The target is a colicin immunity protein from Burkholderiales, or possibly one domain of it. Its binding site is made mostly of strands and loops, with hydrophobic and charged side chains close together.

Target sequence: MEIDIQRRYDSSDDFFSVGGSVVMKLSVDAAIAVCARATQWGLVITRIEGGIWHFPGFEARVDCIWDGIDPPVDVGAAEKNNQAAAEFIRSESDVHDVFVVTAPQLTG

The binder is a 76-residue minibinder with this starting sequence: RRLSEALRITLPSGLAMFLPDPDDEELLRLYERAGDAFGRNDVAAIHRASDQIREYLAENPEVAAFMERARREAAQ

All structures and outcomes here are computed, and none has been confirmed by experiment. Each variant mutates the working design, meaning the best binder so far, and is compared with it. Mutations carry forward only where stated.

The first variant is F38L/I53V/R71I. Binder Phe38 rests against target Val23, Phe58 and Val100, Ile53 against target Val62, and Arg71 against target Glu59 and Arg61. Once mutated, the binder is predicted to grip far more loosely. No reliable pose emerges, possibly because several packing side chains shrink together.

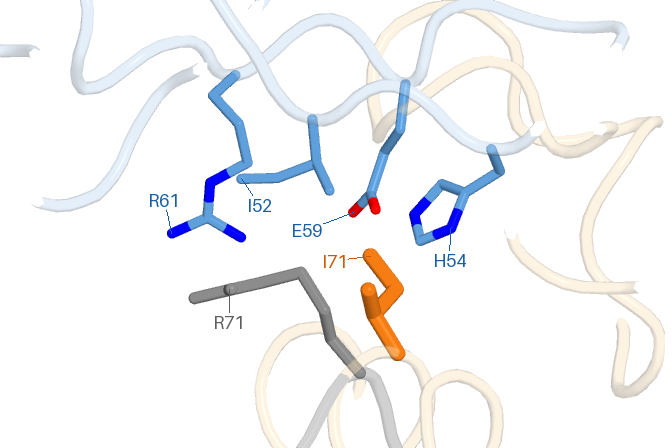
R71I, overlaid on the earlier pose near target Ile52, His54, Glu59 and Arg61, with the old side chain gray, the new orange and the target blue. Here and below, any dashes link polar atoms that lie close in one sampled model; the text counts only contacts that most of the models share.

P12M/S13Q/R71F changes Arg71 along with two loop residues: Pro12, which grazes target Ile5, and Ser13, whose backbone hydrogen-bonds to target Lys25. Carrying these, the binder is greatly impaired in predicted binding. Its placement is too uncertain to suggest a cause.

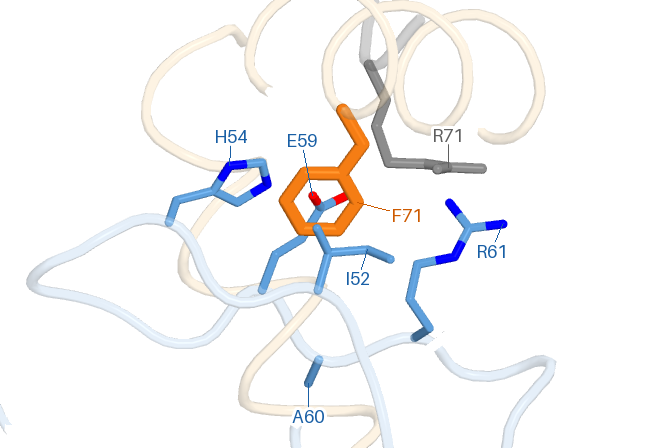
R71F, overlaid on the earlier pose near target Ile52, Glu59 and Arg61.

Consider A16K/H47Q/D51S. Binder Ala16 pairs backbones with target Phe58, His47 contacts target Arg47 and Thr102, and Asp51 forms a salt bridge with that arginine. The set badly hurts predicted binding. There is no dependable pose, though losing the salt bridge plausibly contributes.

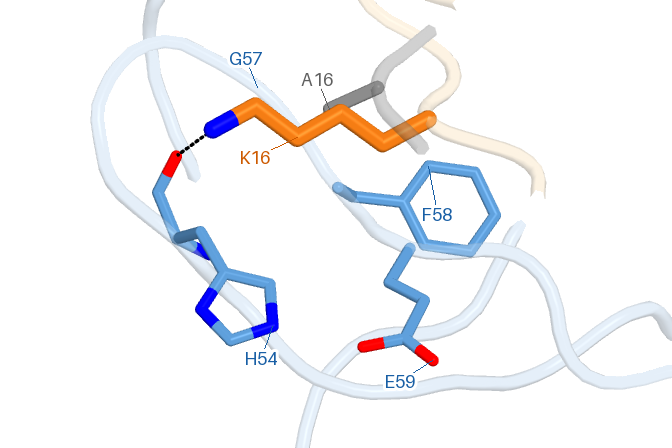
A16K beside target His54, Gly57, Phe58 and Glu59.

A16V alone enlarges that backbone-paired alanine in the binder's second strand. It seems favorable to modelled binding and joins the working design. Valine keeps the pairing and adds packing against target Gly57, Phe58 and Glu59, and its branched shape probably suits a strand.

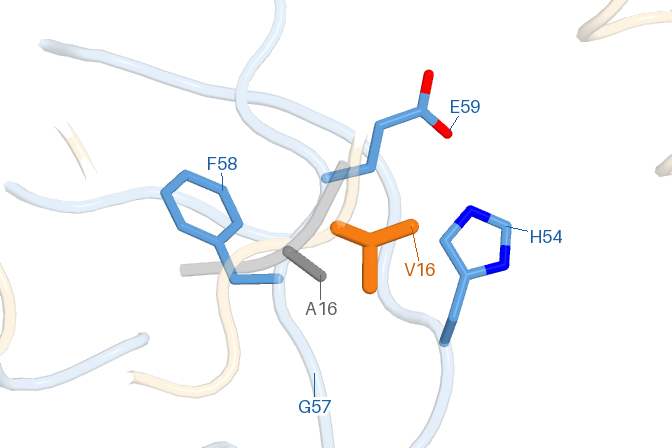
A16V beside target His54, Gly57, Phe58 and Glu59.

S13G/F18I/I46F replaces Ser13, now just brushing target Ile5 and Lys25; Phe18, lying against target Glu59; and Ile46, skimming target Val22, Val23 and Glu49. The binder is now predicted to bind far more readily, and all three are kept. The Gly13 backbone bonds to target Lys25, Ile18 stays on target Glu59, and Phe46 packs against target Glu49. Binder Arg8 gains bonds to target His54 and Glu59, while Val16 also pairs with target Ala60. Longer strand pairing may explain the gain, but no mutation is isolated.

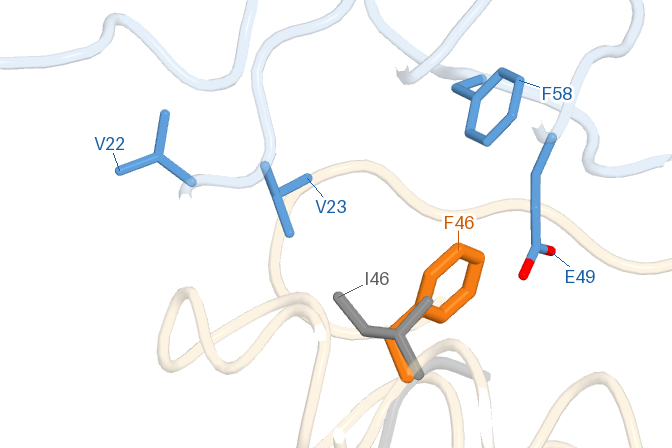
I46F beside target Val22, Val23, Glu49 and Phe58.

G13W/F46N/H47Y alters Gly13 at target Lys25, Phe46 at target Glu49, and His47, which now hydrogen-bonds to target Glu49 and Thr102. With these changes, the expected grip is far looser. No convincing pose remains, perhaps because the larger rings crowd the site.

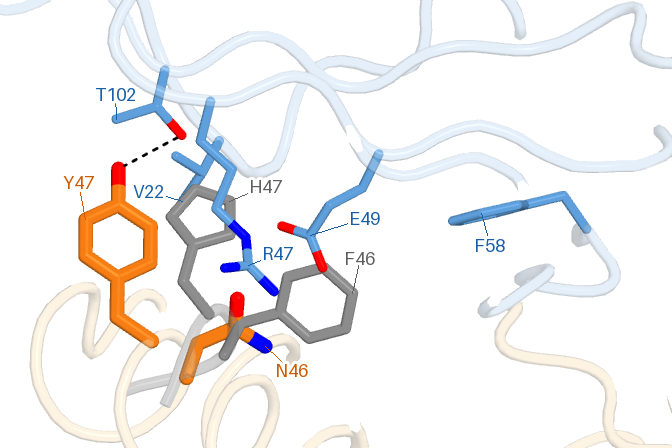
H47Y and F46N beside target Arg47, Glu49, Phe58 and Thr102.

S50R/R54L/L57G lies in the binder's second helix. Ser50 hydrogen-bonds to target Glu49, Arg54 lies over target Val62 and Ile65 and bridges to Asp67, and Leu57 grazes target Val62. This variant is severely impaired in computed binding. It cannot be placed reliably; a lost salt bridge and a helix loosened by glycine are possible causes.

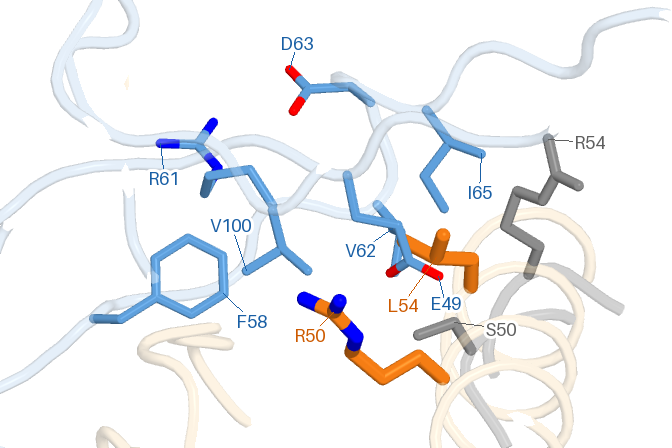
R54L and S50R, overlaid on the earlier pose near target Glu49, Val62 and Ile65.

Take G13L/V16F/S50L, which changes the binder residues bonded to target Lys25, the Phe58 strand and Glu49, respectively. It greatly hurts predicted binding. Phe16 reaches target His54 and Leu50 packs against target Glu49, Ala60 and Ile65, but the mutated positions lose their hydrogen bonds to target Lys25, Ala60 and Glu49. Binder Arg8 loses its bonds too, and the added packing apparently cannot compensate.

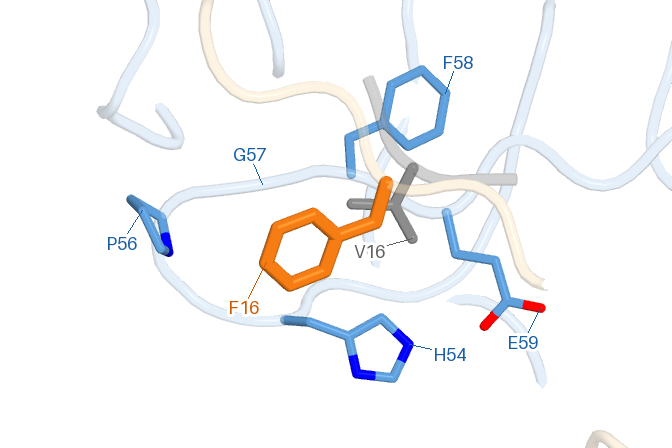
V16F beside target His54, Pro56, Gly57, Phe58 and Glu59.

In L15F/V16I/L57A, Leu15 starts against target Phe58, Val16 along target Gly57 to Ala60, and Leu57 at the fringe of target Val62. The combination appears favorable to modelled binding and becomes the working design. Phe15 covers target Phe58 and Ala60, Ile16 reaches target His54 with its pairing intact, and Ala57 makes no lasting contact. Binder Met67 meets target Val62 and Arg71 bridges to target Glu92. Together these gains may outweigh contacts lost at binder Arg8, Gly13 and Met17.

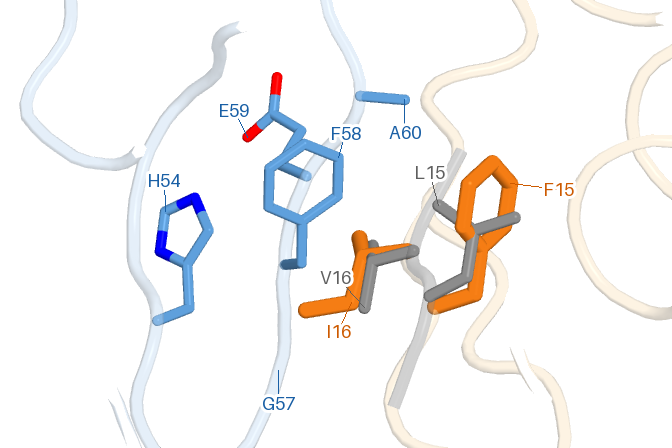
V16I and L15F beside target His54, Phe58, Glu59 and Ala60.

R54K keeps the charge of a residue that lies on target Ile65 and bridges to Asp67. The binder is now expected to bind far less readily. Lysine only skims target Val62 and Ile65 and makes no salt bridge, suggesting that arginine's reach and broad tip matter.

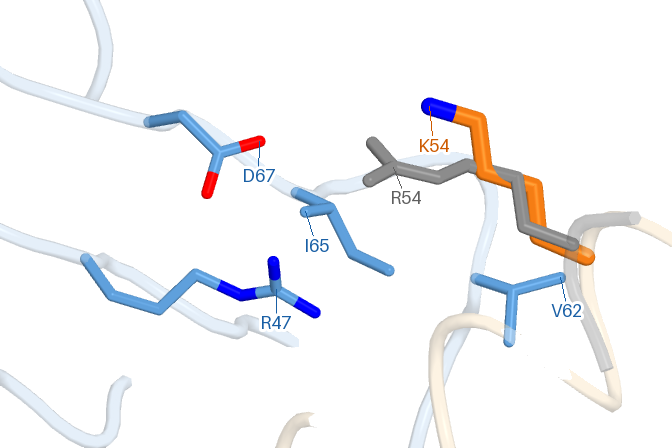
R54K beside target Arg47, Val62, Ile65 and Asp67.

R8D/F15I/A74M replaces Phe15, seated on target Phe58 and Ala60, and two residues in light contact: Arg8 by target His54, and Ala74 by target Ile52, Arg61, Asp94 and Val95. Once these are made, the predicted grip is much looser. The pose shifts, with Met74 against target Ile52, Ile15 hardly reaching target Phe58, and Asp8 out of steady contact. Either the lost ring or the reversed charge could be responsible.

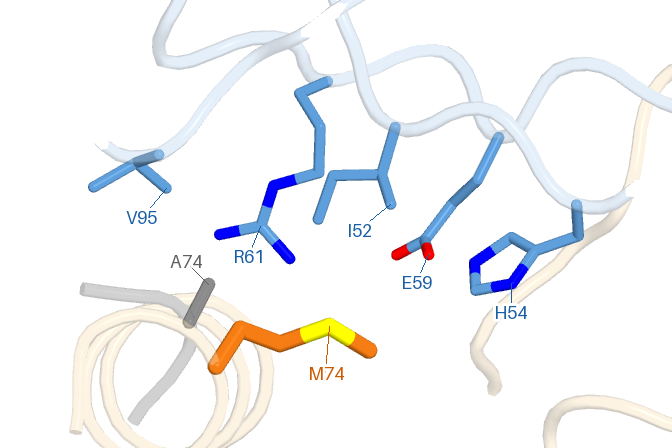
A74M beside target Ile52, Arg61 and Val95.

S50R alone replaces the serine hydrogen-bonded to target Glu49. Carrying it, the binder is impaired in predicted binding. Arginine forms a salt bridge with that glutamate, yet binder Ile16, Phe38 and Asn41 lose contacts with target His54, Phe58 and Val23, respectively. Fitting the long side chain probably disturbs the wider interface.

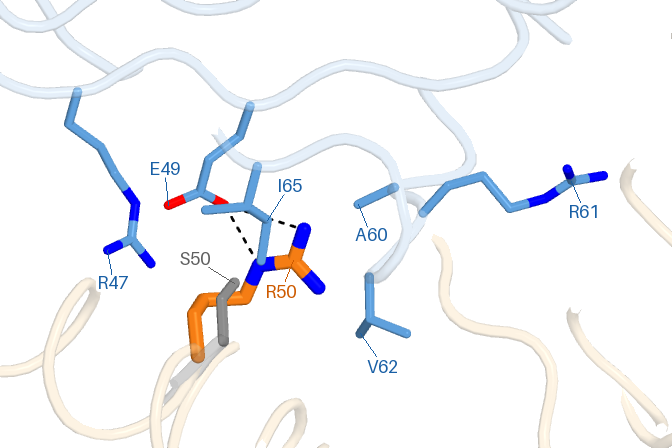
S50R beside target Arg47, Glu49, Ala60 and Ile65.

Turn to H47Q, where the histidine touches target Arg47 and hydrogen-bonds to Glu49 and Thr102. The mutation sharply hurts computed binding. Glutamine holds on to target Arg47 and Thr102 but loses Glu49, so the ring's contact with that acid is likely important.

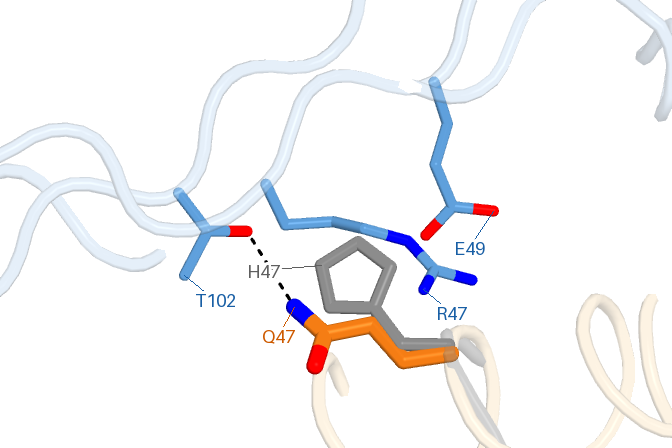
H47Q beside target Arg47, Glu49 and Thr102.

I18L/F38V/H47R changes the same histidine, plus Ile18 on target Glu59 and Phe38 on target Val23, Lys25 and Phe58. It seems strongly unfavorable to modelled binding. Leu18 keeps its contact, but Val38 retains only target Val23. The new arginine bridges to target Asp67, leaves Glu49 and sits near the target's own Arg47. Repulsion and reduced packing may both contribute.

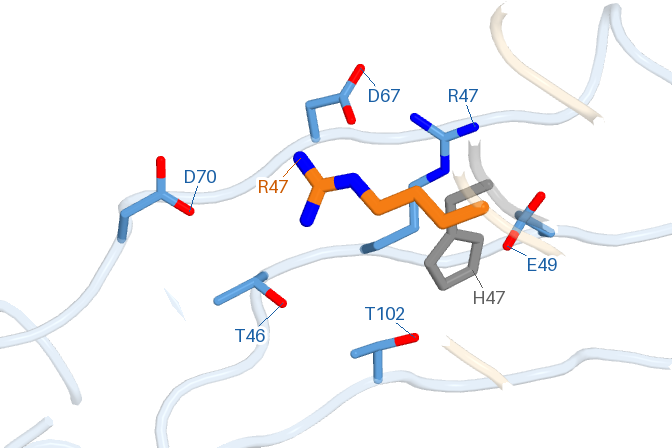
H47R beside target Arg47, Glu49, Asp67 and Thr102.

D51N neutralizes the aspartate paired with target Arg47. The binder is then predicted to bind much less readily. A hydrogen bond replaces the salt bridge, and since the shape hardly changes, the negative charge is probably what counts.

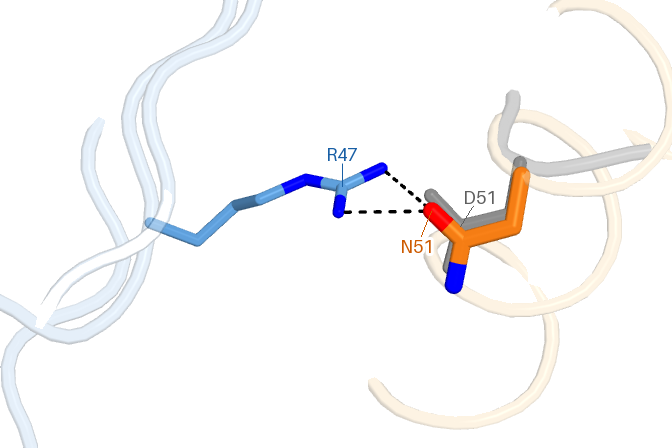
D51N beside target Arg47.

F15H/F46L/A75T alters Phe15 on target Phe58 and Ala60, Phe46 on target Glu49, and Ala75, which brushes target Asp94 and Val95. After these mutations, the computed grip is far weaker. Thr75 packs against target Val95 and Leu46 still meets Glu49, but His15 scarcely reaches target Phe58, and binder His47 loses target Glu49. Those losses are plausible causes.

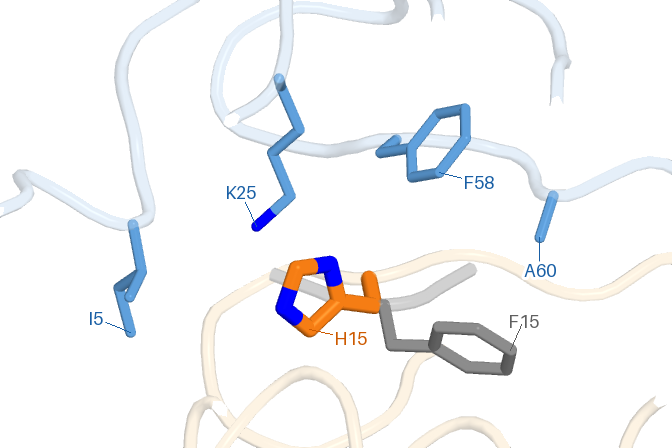
F15H beside target Ile5, Lys25, Phe58 and Ala60.

I16P/P20L/H47F replaces Ile16, paired with target Phe58 and Ala60; Pro20, which has no stable contact; and His47, bonded to target Glu49 and Thr102. This binder is heavily impaired in predicted binding. No trustworthy pose results, perhaps because proline lacks the backbone hydrogen for strand pairing and phenylalanine cannot make histidine's side-chain hydrogen bonds.

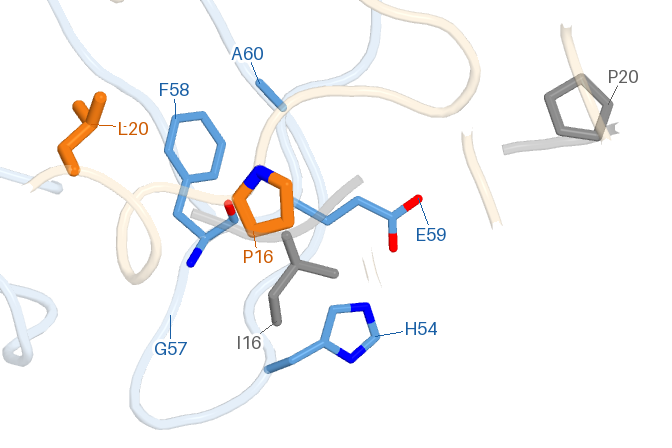
I16P and P20L with target His54, Phe58, Glu59 and Ala60.

Now consider R8D alone, at a first-strand residue that only grazes target His54. It badly hurts predicted binding. The pose becomes uncertain, which so faint a contact does not explain. Repulsion from target Glu59, an earlier partner of this arginine, is one possibility.

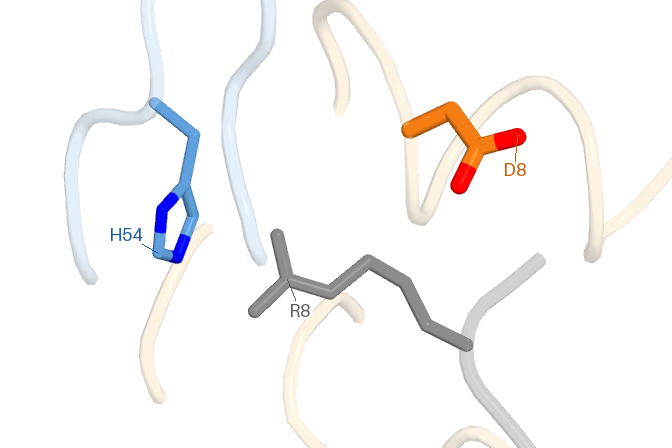
R8D, overlaid on the earlier pose near target His54.

G14V/H47Y/M67Y changes Gly14, backbone-paired with target Phe58; His47, at target Arg47, Glu49 and Thr102; and Met67, against target Val62. The set appears highly unfavorable to modelled binding. No pose is well supported, and since every replacement is larger, crowding may be the cause.

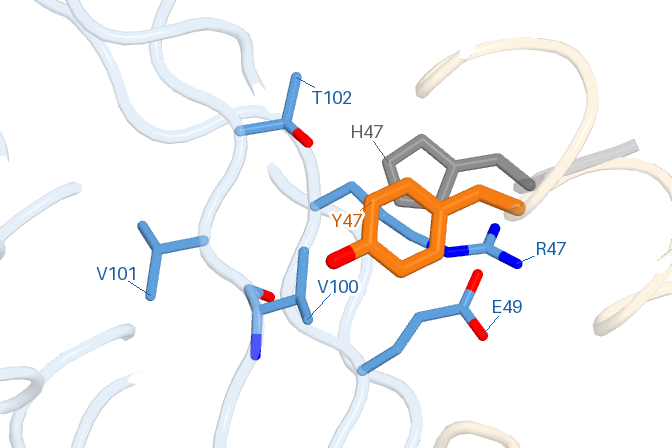
H47Y, overlaid on the earlier pose near target Arg47, Glu49 and Thr102.

The best design overall carries S13G/L15F/A16I/F18I/I46F/L57A and is predicted to bind far better than the start.

Final sequence: RRLSEALRITLPGGFIMILPDPDDEELLRLYERAGDAFGRNDVAAFHRASDQIREYAAENPEVAAFMERARREAAQ

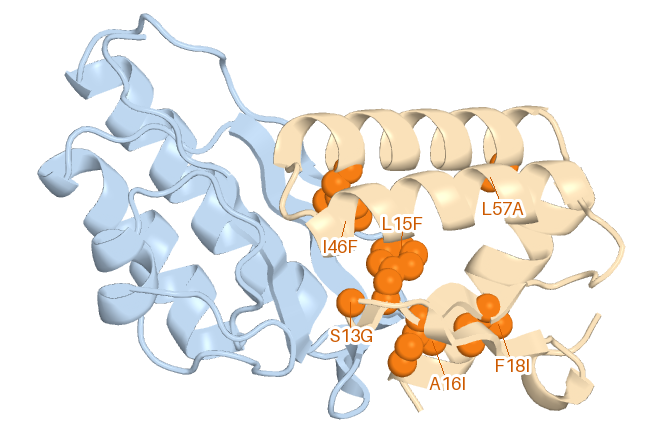
The final complex, with the target pale blue, the binder pale orange and side chains that differ from the start as orange spheres.

The predictions favor a binder strand whose positions 14 and 16 pair with the target backbone at Phe58 and Ala60. Position 16 suits a branched hydrophobic residue, valine or isoleucine. Phenylalanines at binder positions 15, 38 and 46 cover target Val23, Glu49, Phe58 and Ala60, although their support comes only from combined mutations.

On the binder's second helix, single mutations favor keeping His47 for target Glu49 and Thr102, a small Ser50 for target Glu49, an acidic Asp51 for target Arg47, and Arg54 for target Ile65 and Asp67. Even conservative swaps at 47, 51 and 54 carry large predicted costs. The predictions also argue against aspartate at binder position 8, arginine at 50, and added bulk that comes at the expense of strand pairing.